Interviewer: The starting design is a nanobody against a DUF1311 domain-containing protein from Gammaproteobacteria.

Target: MKKLLGLATLLLSFASHAAFVHPLDFDGSEAQKTEVIDYIKDRVYQDYCDSGLDMCQPTTLRMMEKQNLSAFKALTTAKNRAVLDNVIATYCDSALDMCTYANLDMMYRQNVKASNETLSW

Starting nanobody: ELQLVESGGGLVQAGGSLTVSCAASGRTLSDYWVGWSRQAPGKERELVAVIELEDNIVYADTVKGRFTISRDNAKNTLYLQMNSLKPEDTAMYYCAARDLRNRYDYYWGQGTQVTVSG

This is the structural model for those sequences.
């Protein structure tokens, strides 16, 4: 008798809100595009509406959603997975409330730049 | 406990330039998301520029290429340099700050009026 195919695992996929999609594991399917957009919308709403800050205007939400989608798309082309995984662990898997694609893209780019630099006088 | 005070507003002719400032006290701005919003009479508030983590700067399309946001950590001051001003830029300009680690710790200034004639 077969168990349901990891149904418990699917239930861990955040039935009540969108899951984070790792940019380098993005498969381009419509399902993943929807999950990315929903995650971005949830984070932007949280930061601009649920915070009590009076910035919950559609123009503000669209502005910040566009920035985060642009950041996600940039991260799908990242060349250094080790750096990206460390950035994700730092900002998404810790107590920091900073897991947005905009933050991840900025920190990824800064750490890649630093990794290519050498100390000199 | 963070206090924000805007200044530098005034009357300017279309095509002109103006810089508004937001002086912070009580806390350092470097620990904050910081931004400029504006509200014209009868219109909703509009976020025009923001500095997120580090130097991640975002502009509204209506001001991109004309406005420059910057932060001087030594003076604990946020700036908005506004060039090529249009009558549509007439509004009360507010600075805002939100703790990068706690989205419920946020502050607004009282605003400074910018009026663009022409």
């Amino acid at each position: 008798m077969k168990k349901l195919l990891g149904l418990a695992t699917l239930l861990l996929s955040f039935a009540s809100h969108a899951a984070f999609v790792h940019p380098l594991d993005f498969d381009g399917s419509e399902a993943q595009k929807t999950e990315v957009i929903d995650y971005i919308k949830d984070r932007v709403y949280q930061d601009y509406c649920d915070s009590g800050l009076d910035m919950c205007q559609p123009t503000t939400l669209r502005m910040m959603e566009k920035q985060n989608l642009s950041a996600f798309k940039a991260l799908t082309t990242a060349k250094n997975r080790a750096v990206l995984d460390n950035v994700i662990a730092t900002y998404c898997d810790s107590a920091l409330d900073m897991c947005t694609y905009a933050n991840l893209d900025m920190m990824y780019r800064q750490n890649v730049k630093a990794s290519n630099e050498t100390l000199s006088w | 406990e963070l206090q924000l005070v805007e200044s530098g507003g005034g009357l300017v002719q279309a095509g002109g330039s103006l810089t508004v400032s937001c002086a912070a006290s009580g806390r350092t701005l470097s620990d904050y998301w910081v931004g400029w919003s504006r509200q014209a009479p009868g219109k909703e508030r509009e976020l025009v520029a923001v500095i997120e983590l580090e130097d991640n700067i975002v502009y509204a399309d209506t001001v991109k290429g004309r406005f420059t946001i910057s932060r001087d950590n030594a003076k604990n001051t946020l700036y908005l340099q506004m060039n090529s001003l249009k009558p549509e830029d007439t509004a009360m300009y507010y600075c805002a700050a939100r703790d990068l680690r706690n989205r419920y710790d946020y502050y607004w200034g009282q605003g400074t009026q910018v009026t663009v004639s022409g």

How does it sit?

Designer: Every structure and binding outcome here is predicted by computation, not measured. The binder's CDR2 loop lies against methionine-rich helices, with Val58 on target Met63 and Met64, and Leu53 on target Met107. In CDR1, Trp33 hydrogen-bonds to target Tyr48. Tyr106 in CDR3 and Trp108 in the framework cover a loop carrying the target's own Leu53.

Interviewer: I'm curious whether the binder edits Leu53→Pro and Arg101→Tyr leave the target bound more firmly in the model.

Designer: No, less firmly by prediction, so the start remains the working design. Pro53 keeps target Met98 and Asn103 but loses Met107, while Tyr101 in CDR3 meets target Leu96 as arginine did. Proline's shorter reach may cost something in this pose, though the edits aren't separated.

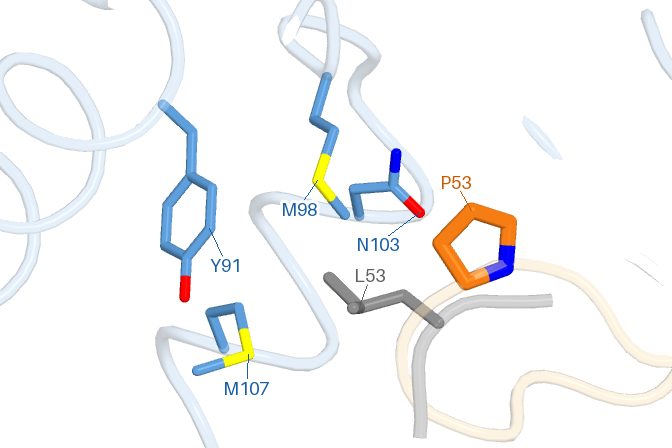
Leu53→Pro, with the old side chain gray, the new one orange, and target Tyr91, Met98, Asn103 and Met107 blue. Dashes in these pictures mark polar contacts in a single prediction; the description keeps to bonds found in a majority of the models.

Interviewer: Do Val58→Thr and Arg101→Tyr give better predicted affinity?

Designer: Yes, predicted affinity is better, and both are carried forward. Thr58 keeps valine's contacts with target Met63, Met64 and Gln67, bringing a hydroxyl that may suit the polar glutamine. Tyr101 now reaches target Met98 as well as Leu96, a plausible hydrophobic seat for a ring. Either edit could be responsible.

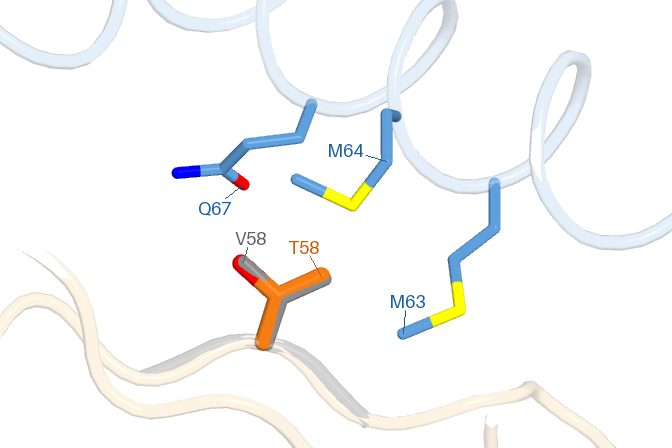
Val58→Thr beside target Met63, Met64 and Gln67.

Interviewer: Ala97→Arg with Tyr106→Lys: good idea or bad idea for binding?

Designer: Bad idea; predicted binding drops sharply. In CDR3, Ala97 grazed target Leu53, while Tyr106 lay against it and hydrogen-bonded to the target's Gly52 backbone. The variant can't be placed reliably, so I can only infer that losing this anchor or crowding it with arginine hurts.

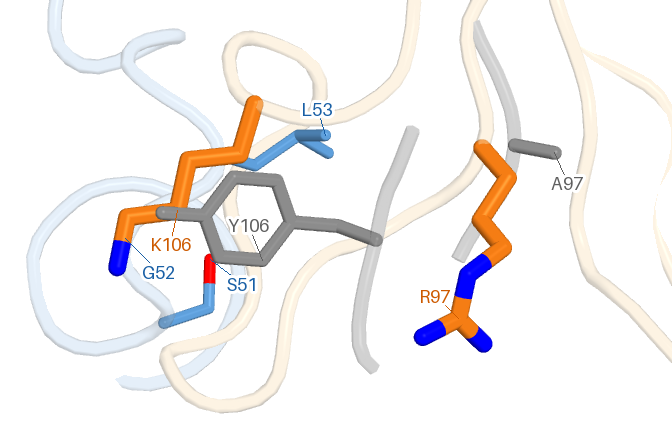
Tyr106→Lys and Ala97→Arg laid onto the earlier pose, near target Ser51, Gly52 and Leu53.

Interviewer: Would Val34→Met, Leu100→Pro and Tyr106→Lys be expected to hold the target more firmly?

Designer: No, far less firmly in the prediction, with no dependable pose. Val34 in CDR1 had no lasting contact, but Leu100 touched target Met98. Proline may distort CDR3, and the tyrosine's hydrogen bond is again removed.

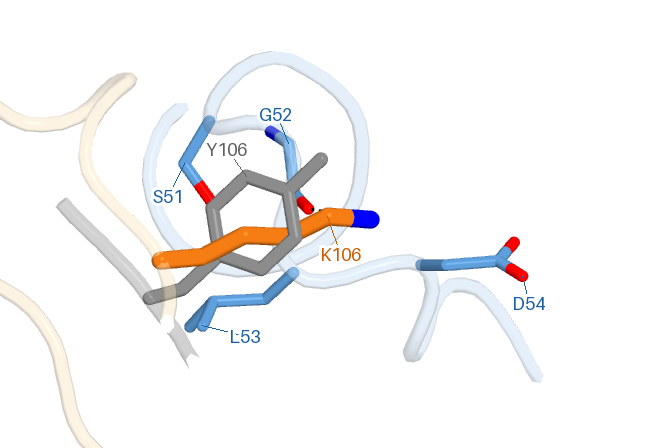
Tyr106→Lys beside target Ser51, Gly52, Leu53 and Asp54.

Interviewer: Do Thr58→Val and Leu100→Tyr improve on the working design's computed affinity?

Designer: No, computed affinity is much poorer. Val58 meets the same target residues as threonine, Tyr100 keeps target Met98, and binder Glu52 even gains a hydrogen bond to target Tyr48. The contacts don't explain the loss.

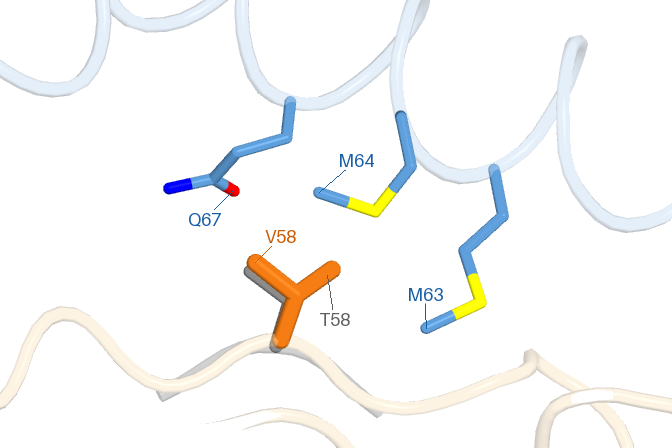
Thr58→Val beside target Met63, Met64 and Gln67.

Interviewer: Val50→Glu, Tyr59→Phe and Tyr101→Ile: good or bad for binding?

Designer: Bad; modelled binding falls steeply and the pose is uncertain. In CDR2, Val50 rested on target Met64 and Tyr59 brushed target Met63, while CDR3's Tyr101 covered target Leu96 and Met98. Burying glutamate's charge against methionine could be costly, but the other edits may contribute.

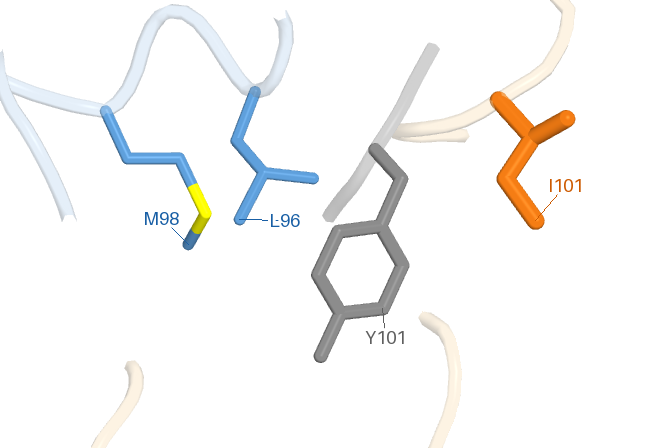
Tyr101→Ile laid onto the earlier pose, near target Leu96 and Met98.

Interviewer: I wonder whether Leu53→Lys and Tyr106→Leu make the predicted grip firmer.

Designer: No, it is predicted to be far weaker, and no clear pose emerges. Binder Leu53 sat among target Tyr91, Met98, Asn103 and Met107, a largely hydrophobic patch that probably disfavors lysine. Leucine at 106 also lacks the hydroxyl for bonding to target Gly52.

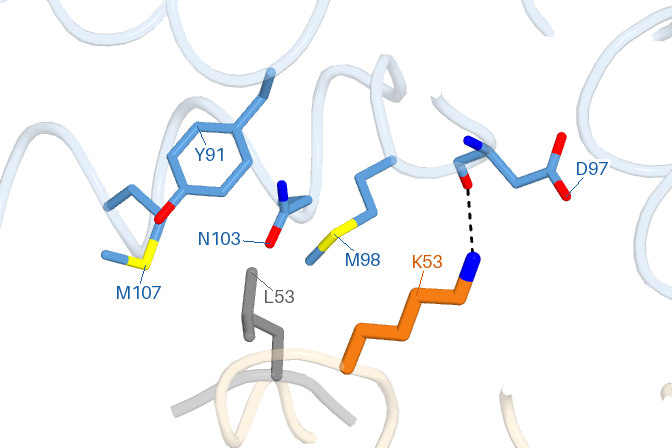
Leu53→Lys among target Tyr91, Asp97, Met98, Asn103 and Met107.

Interviewer: Do Val34→Met, Glu52→Asp and Asn56→Ser give better modelled affinity?

Designer: Yes, modelled affinity is better, and all three join the working design. The pose shifts. In CDR2, Glu52 only skimmed the target, whereas Asp52 rests on target Met106 and forms a salt bridge with Arg109. Ser56 gives up asparagine's hydrogen bond to target Gln67, and Met34 has no steady contact. Binder Leu53 leaves target Tyr91 and Met98, while framework Glu46 gains a hydrogen bond to target Thr59. The new charge pair plausibly helps, though no edit is isolated.

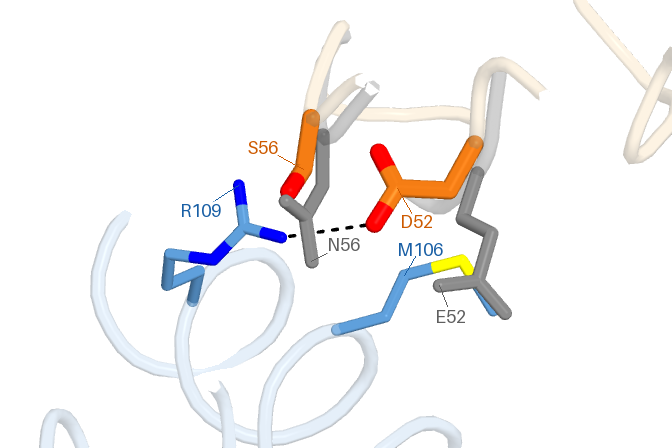
Glu52→Asp and Asn56→Ser near target Met106 and Arg109, with the old binder laid onto the new pose.

Interviewer: Asp52→Met, Ser56→Tyr and Thr58→Trp: good idea or bad?

Designer: Bad idea; expected binding drops a long way, without a trustworthy pose. Methionine can't replace Asp52's salt bridge to target Arg109. Ser56 lay near that arginine and Thr58 against target Met63 and Gln67, so large rings there may crowd the helices.

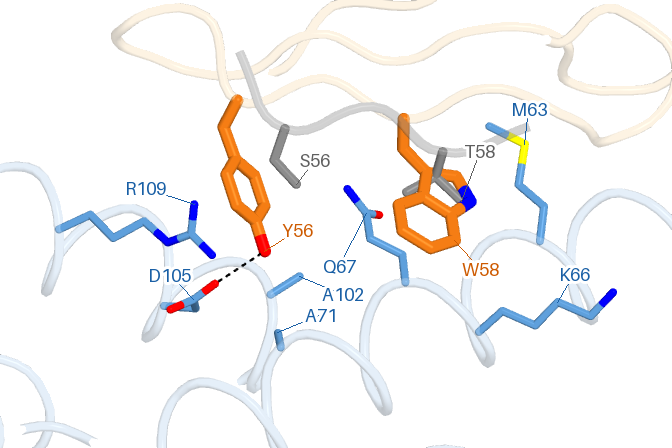
Thr58→Trp and Ser56→Tyr near target Met63, Gln67, Asp105 and Arg109.

Interviewer: Is the target predicted to be held more firmly with Ser56→Asn, Leu100→Phe and Asn102→Ser?

Designer: No, about as firmly by prediction, so none is kept. Phe100 adds target Met98 and Asn103 to leucine's contact with Met106. Asn56 only grazes target Asp105 and Arg109, and binder position 102 stays unengaged. Touching more residues need not bring a gain.

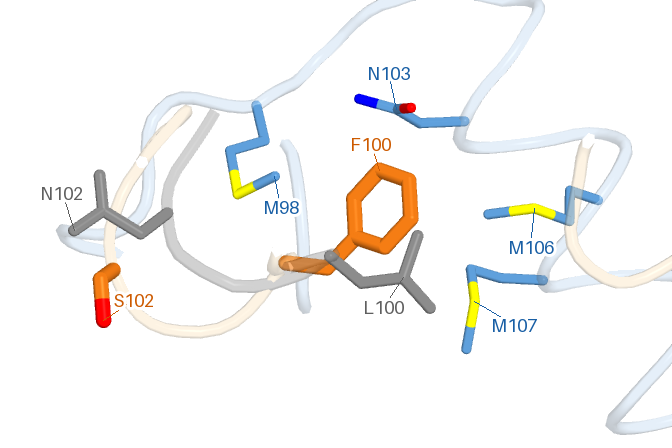
Leu100→Phe and Asn102→Ser with target Met98, Asn103, Met106 and Met107.

Interviewer: Do Leu53→Met and Glu54→Asp raise computed affinity?

Designer: No, computed affinity is far poorer. Met53 keeps target Met106 and adds Gln110. Glu54 in CDR2 had hydrogen bonds to target Arg109 and Gln110 and a salt bridge to Lys113, but Asp54 has only a salt bridge to Arg109. The charge is unchanged, which suggests glutamate's extra reach matters, though Met53 may share the blame.

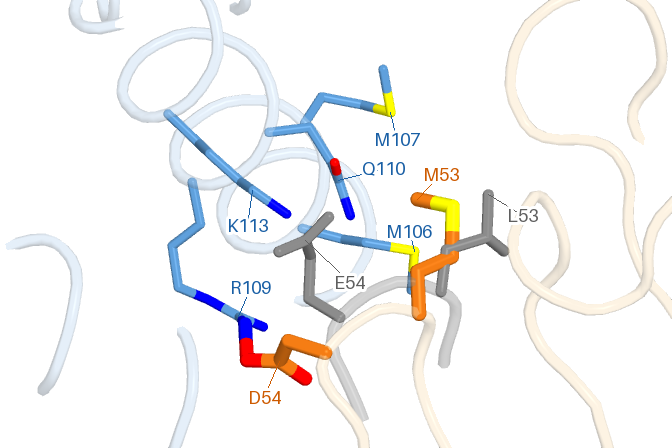
Glu54→Asp and Leu53→Met near target Met106, Arg109, Gln110 and Lys113.

Interviewer: Asp31→Glu, Leu53→Pro and Asn102→Asp: good or bad for binding?

Designer: Good; predicted affinity rises, and all are kept. Pro53 retains leucine's contact with target Met106, Glu31 in CDR1 has no steady partner, and Asp102 in CDR3 brushes target Met98. Binder Trp33 gains contact with target Ala102 and Met106. Proline featured in a loss earlier, but in the shifted pose it may have less packing to replace.

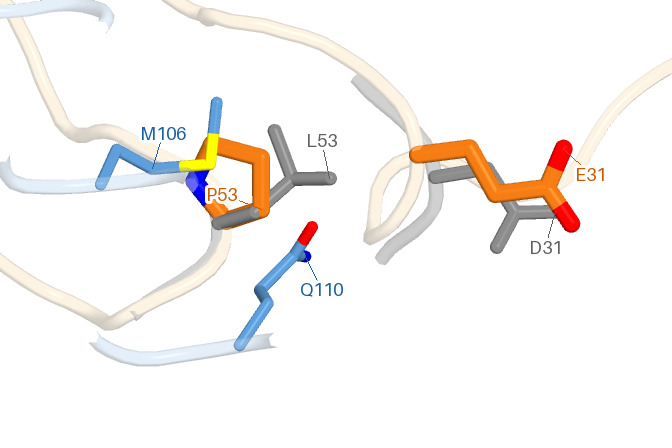
Leu53→Pro and Asp31→Glu with target Met106 and Gln110.

Interviewer: I'm curious whether Trp33→Thr and Tyr104→Gln tighten the modelled hold.

Designer: No, the modelled hold is looser. Thr33 loses tryptophan's contacts with target Ala102 and Met106, and Gln104 in CDR3 loses tyrosine's with target Ser51. Binder Glu54 also loses its hydrogen bond to target Gln110. Either ring may supply packing that a smaller polar side chain can't.

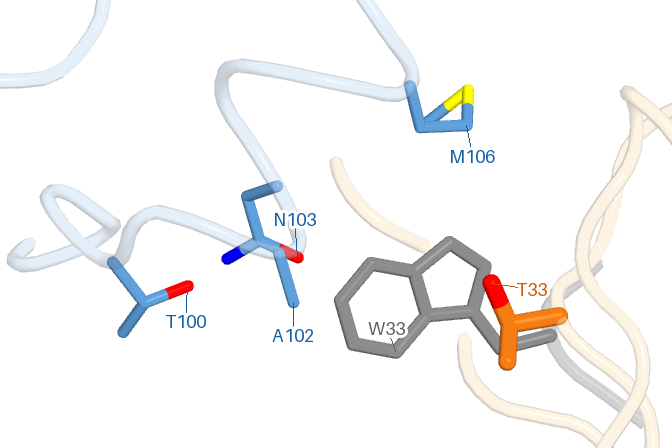
Trp33→Thr beside target Thr100, Ala102, Asn103 and Met106.

Interviewer: Do Trp33→Asn and Tyr59→Trp give better expected affinity?

Designer: No, expected affinity is much poorer, and the binder's placement is unreliable. The ring that lay on target Ala102 and Met106 is again removed, which fits a need for bulk there. Tyr59 hardly met target Met63 and Lys66, though tryptophan could crowd them.

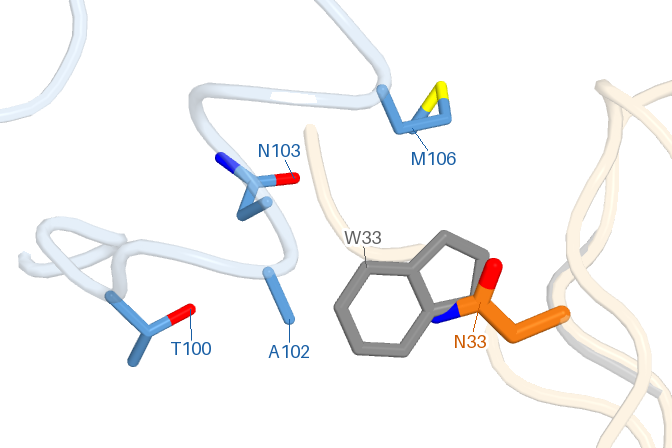
Trp33→Asn laid onto the earlier pose, near target Ala102, Asn103 and Met106.

Interviewer: Asp105→Phe with Tyr106→Lys: good idea or bad?

Designer: Good idea; computed affinity rises, and both are carried forward. In CDR3, Asp105 had no steady contact, while Phe105 lightly touches target Tyr48 and Leu53. Lys106 loses tyrosine's contact with that leucine. New hydrogen bonds join binder Glu31 to target Gln110, binder Thr58 to target Gln67, and framework Arg45 to the target's Leu53 backbone. Lysine here accompanied large losses before, but Tyr106 no longer bonds to target Gly52 by this trial, perhaps making it dispensable.

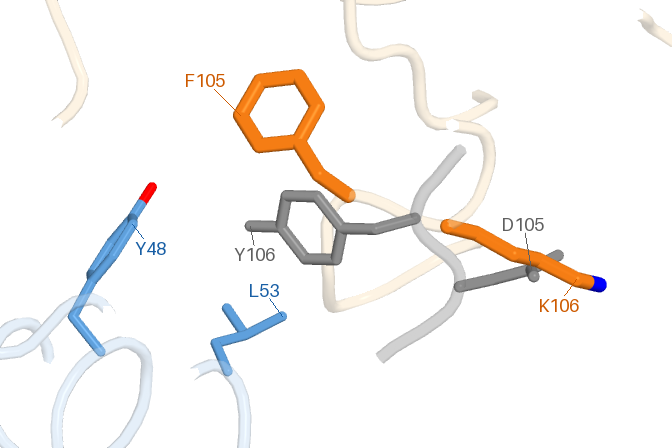
Tyr106→Lys and Asp105→Phe near target Tyr48 and Leu53.

Interviewer: Would Trp33→Tyr, Tyr59→Ile and Leu100→Met bind the target more firmly in the model?

Designer: No, less firmly by prediction. Tyr33 keeps target Met106 and trades Ala102 for a hydrogen bond to Asn103, while Ile59 still just brushes target Met63. Met100 loses leucine's contact with target Met107 and its backbone hydrogen bond to target Tyr91. The bonds from binder Glu31 and Arg45 go too, suggesting a wider loosening.

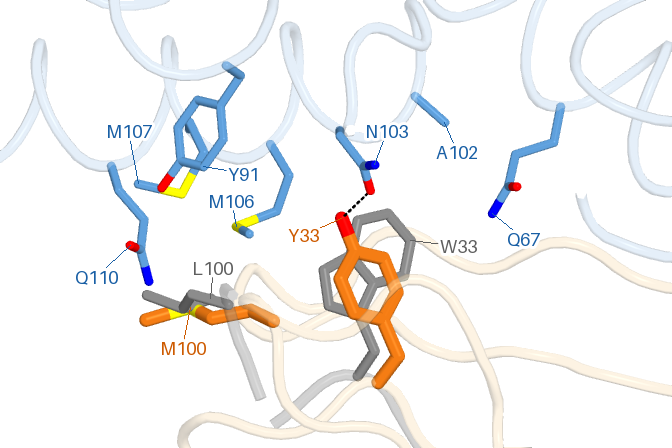
Leu100→Met and Trp33→Tyr near target Tyr91, Ala102, Asn103, Met106 and Met107.

Interviewer: Do Asp52→Glu, Ser56→Asn and Tyr101→Arg improve predicted affinity?

Designer: No, predicted affinity is far poorer. Glu52 keeps the salt bridge to target Arg109 but trades Met106 for a hydrogen bond to Gln67, and Asn56 stays peripheral. Arg101 leaves tyrosine's seat on target Tyr91 and Leu96, merely grazing Met98. Binder Glu31 and Thr58 lose their hydrogen bonds, and Glu54 its salt bridge. Lost hydrophobic packing may be part of the cause.

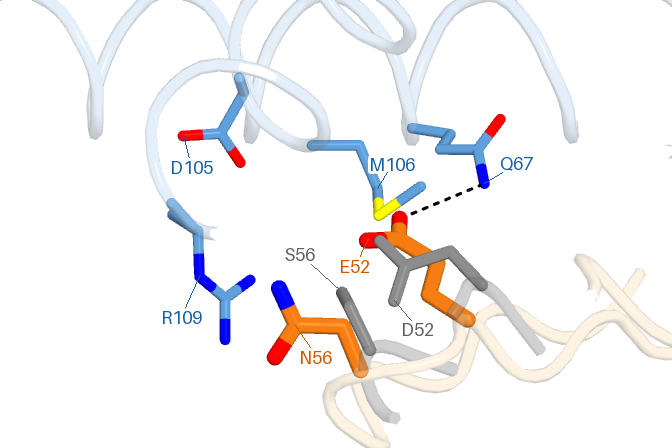
Asp52→Glu and Ser56→Asn near target Gln67, Asp105, Met106 and Arg109.

Interviewer: Which design comes out best overall?

Designer: The one carrying Asp31→Glu, Val34→Met, Glu52→Asp, Leu53→Pro, Asn56→Ser, Val58→Thr, Arg101→Tyr, Asn102→Asp, Asp105→Phe and Tyr106→Lys. It is predicted to bind far better than the start, with a confidently modelled interface.

Its sequence: ELQLVESGGGLVQAGGSLTVSCAASGRTLSEYWMGWSRQAPGKERELVAVIDPEDSITYADTVKGRFTISRDNAKNTLYLQMNSLKPEDTAMYYCAARDLYDRYFKYWGQGTQVTVSG

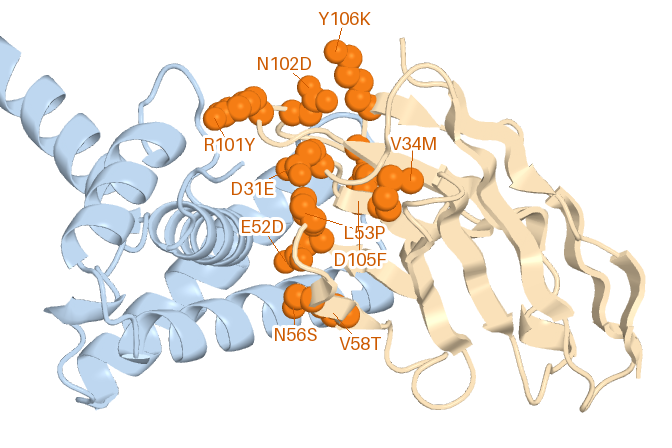
The whole final complex, with the target pale blue, the binder pale orange and side chains that differ from the start as orange spheres.

Interviewer: So what does this target want from a binder?

Designer: The predictions favor hydrophobic cover for its methionine-rich surface. Binder Trp33, Pro53 and Leu100 gather around target Met106, and binder Tyr101 lies on target Tyr91 and Leu96. The framework takes part too, with Leu47 on target Met55, Met63 and Met64, and Trp108 on target Met55.

Around that core, they favor matched polar partners of suitable length: binder Asp52 for target Arg109, binder Glu54 for target Gln110 and Lys113, a compact threonine at binder position 58 for target Gln67, and binder Arg103 for target Asp47 and Asp97.

They disfavor designs with small polar residues at binder position 33, a shorter acid at 54, large rings at 56 and 58, or charges facing hydrophobic patches. These are inferences from grouped edits, and they may depend on the pose, since Pro53 and Lys106 each appear in losses before it shifts and in gains afterward.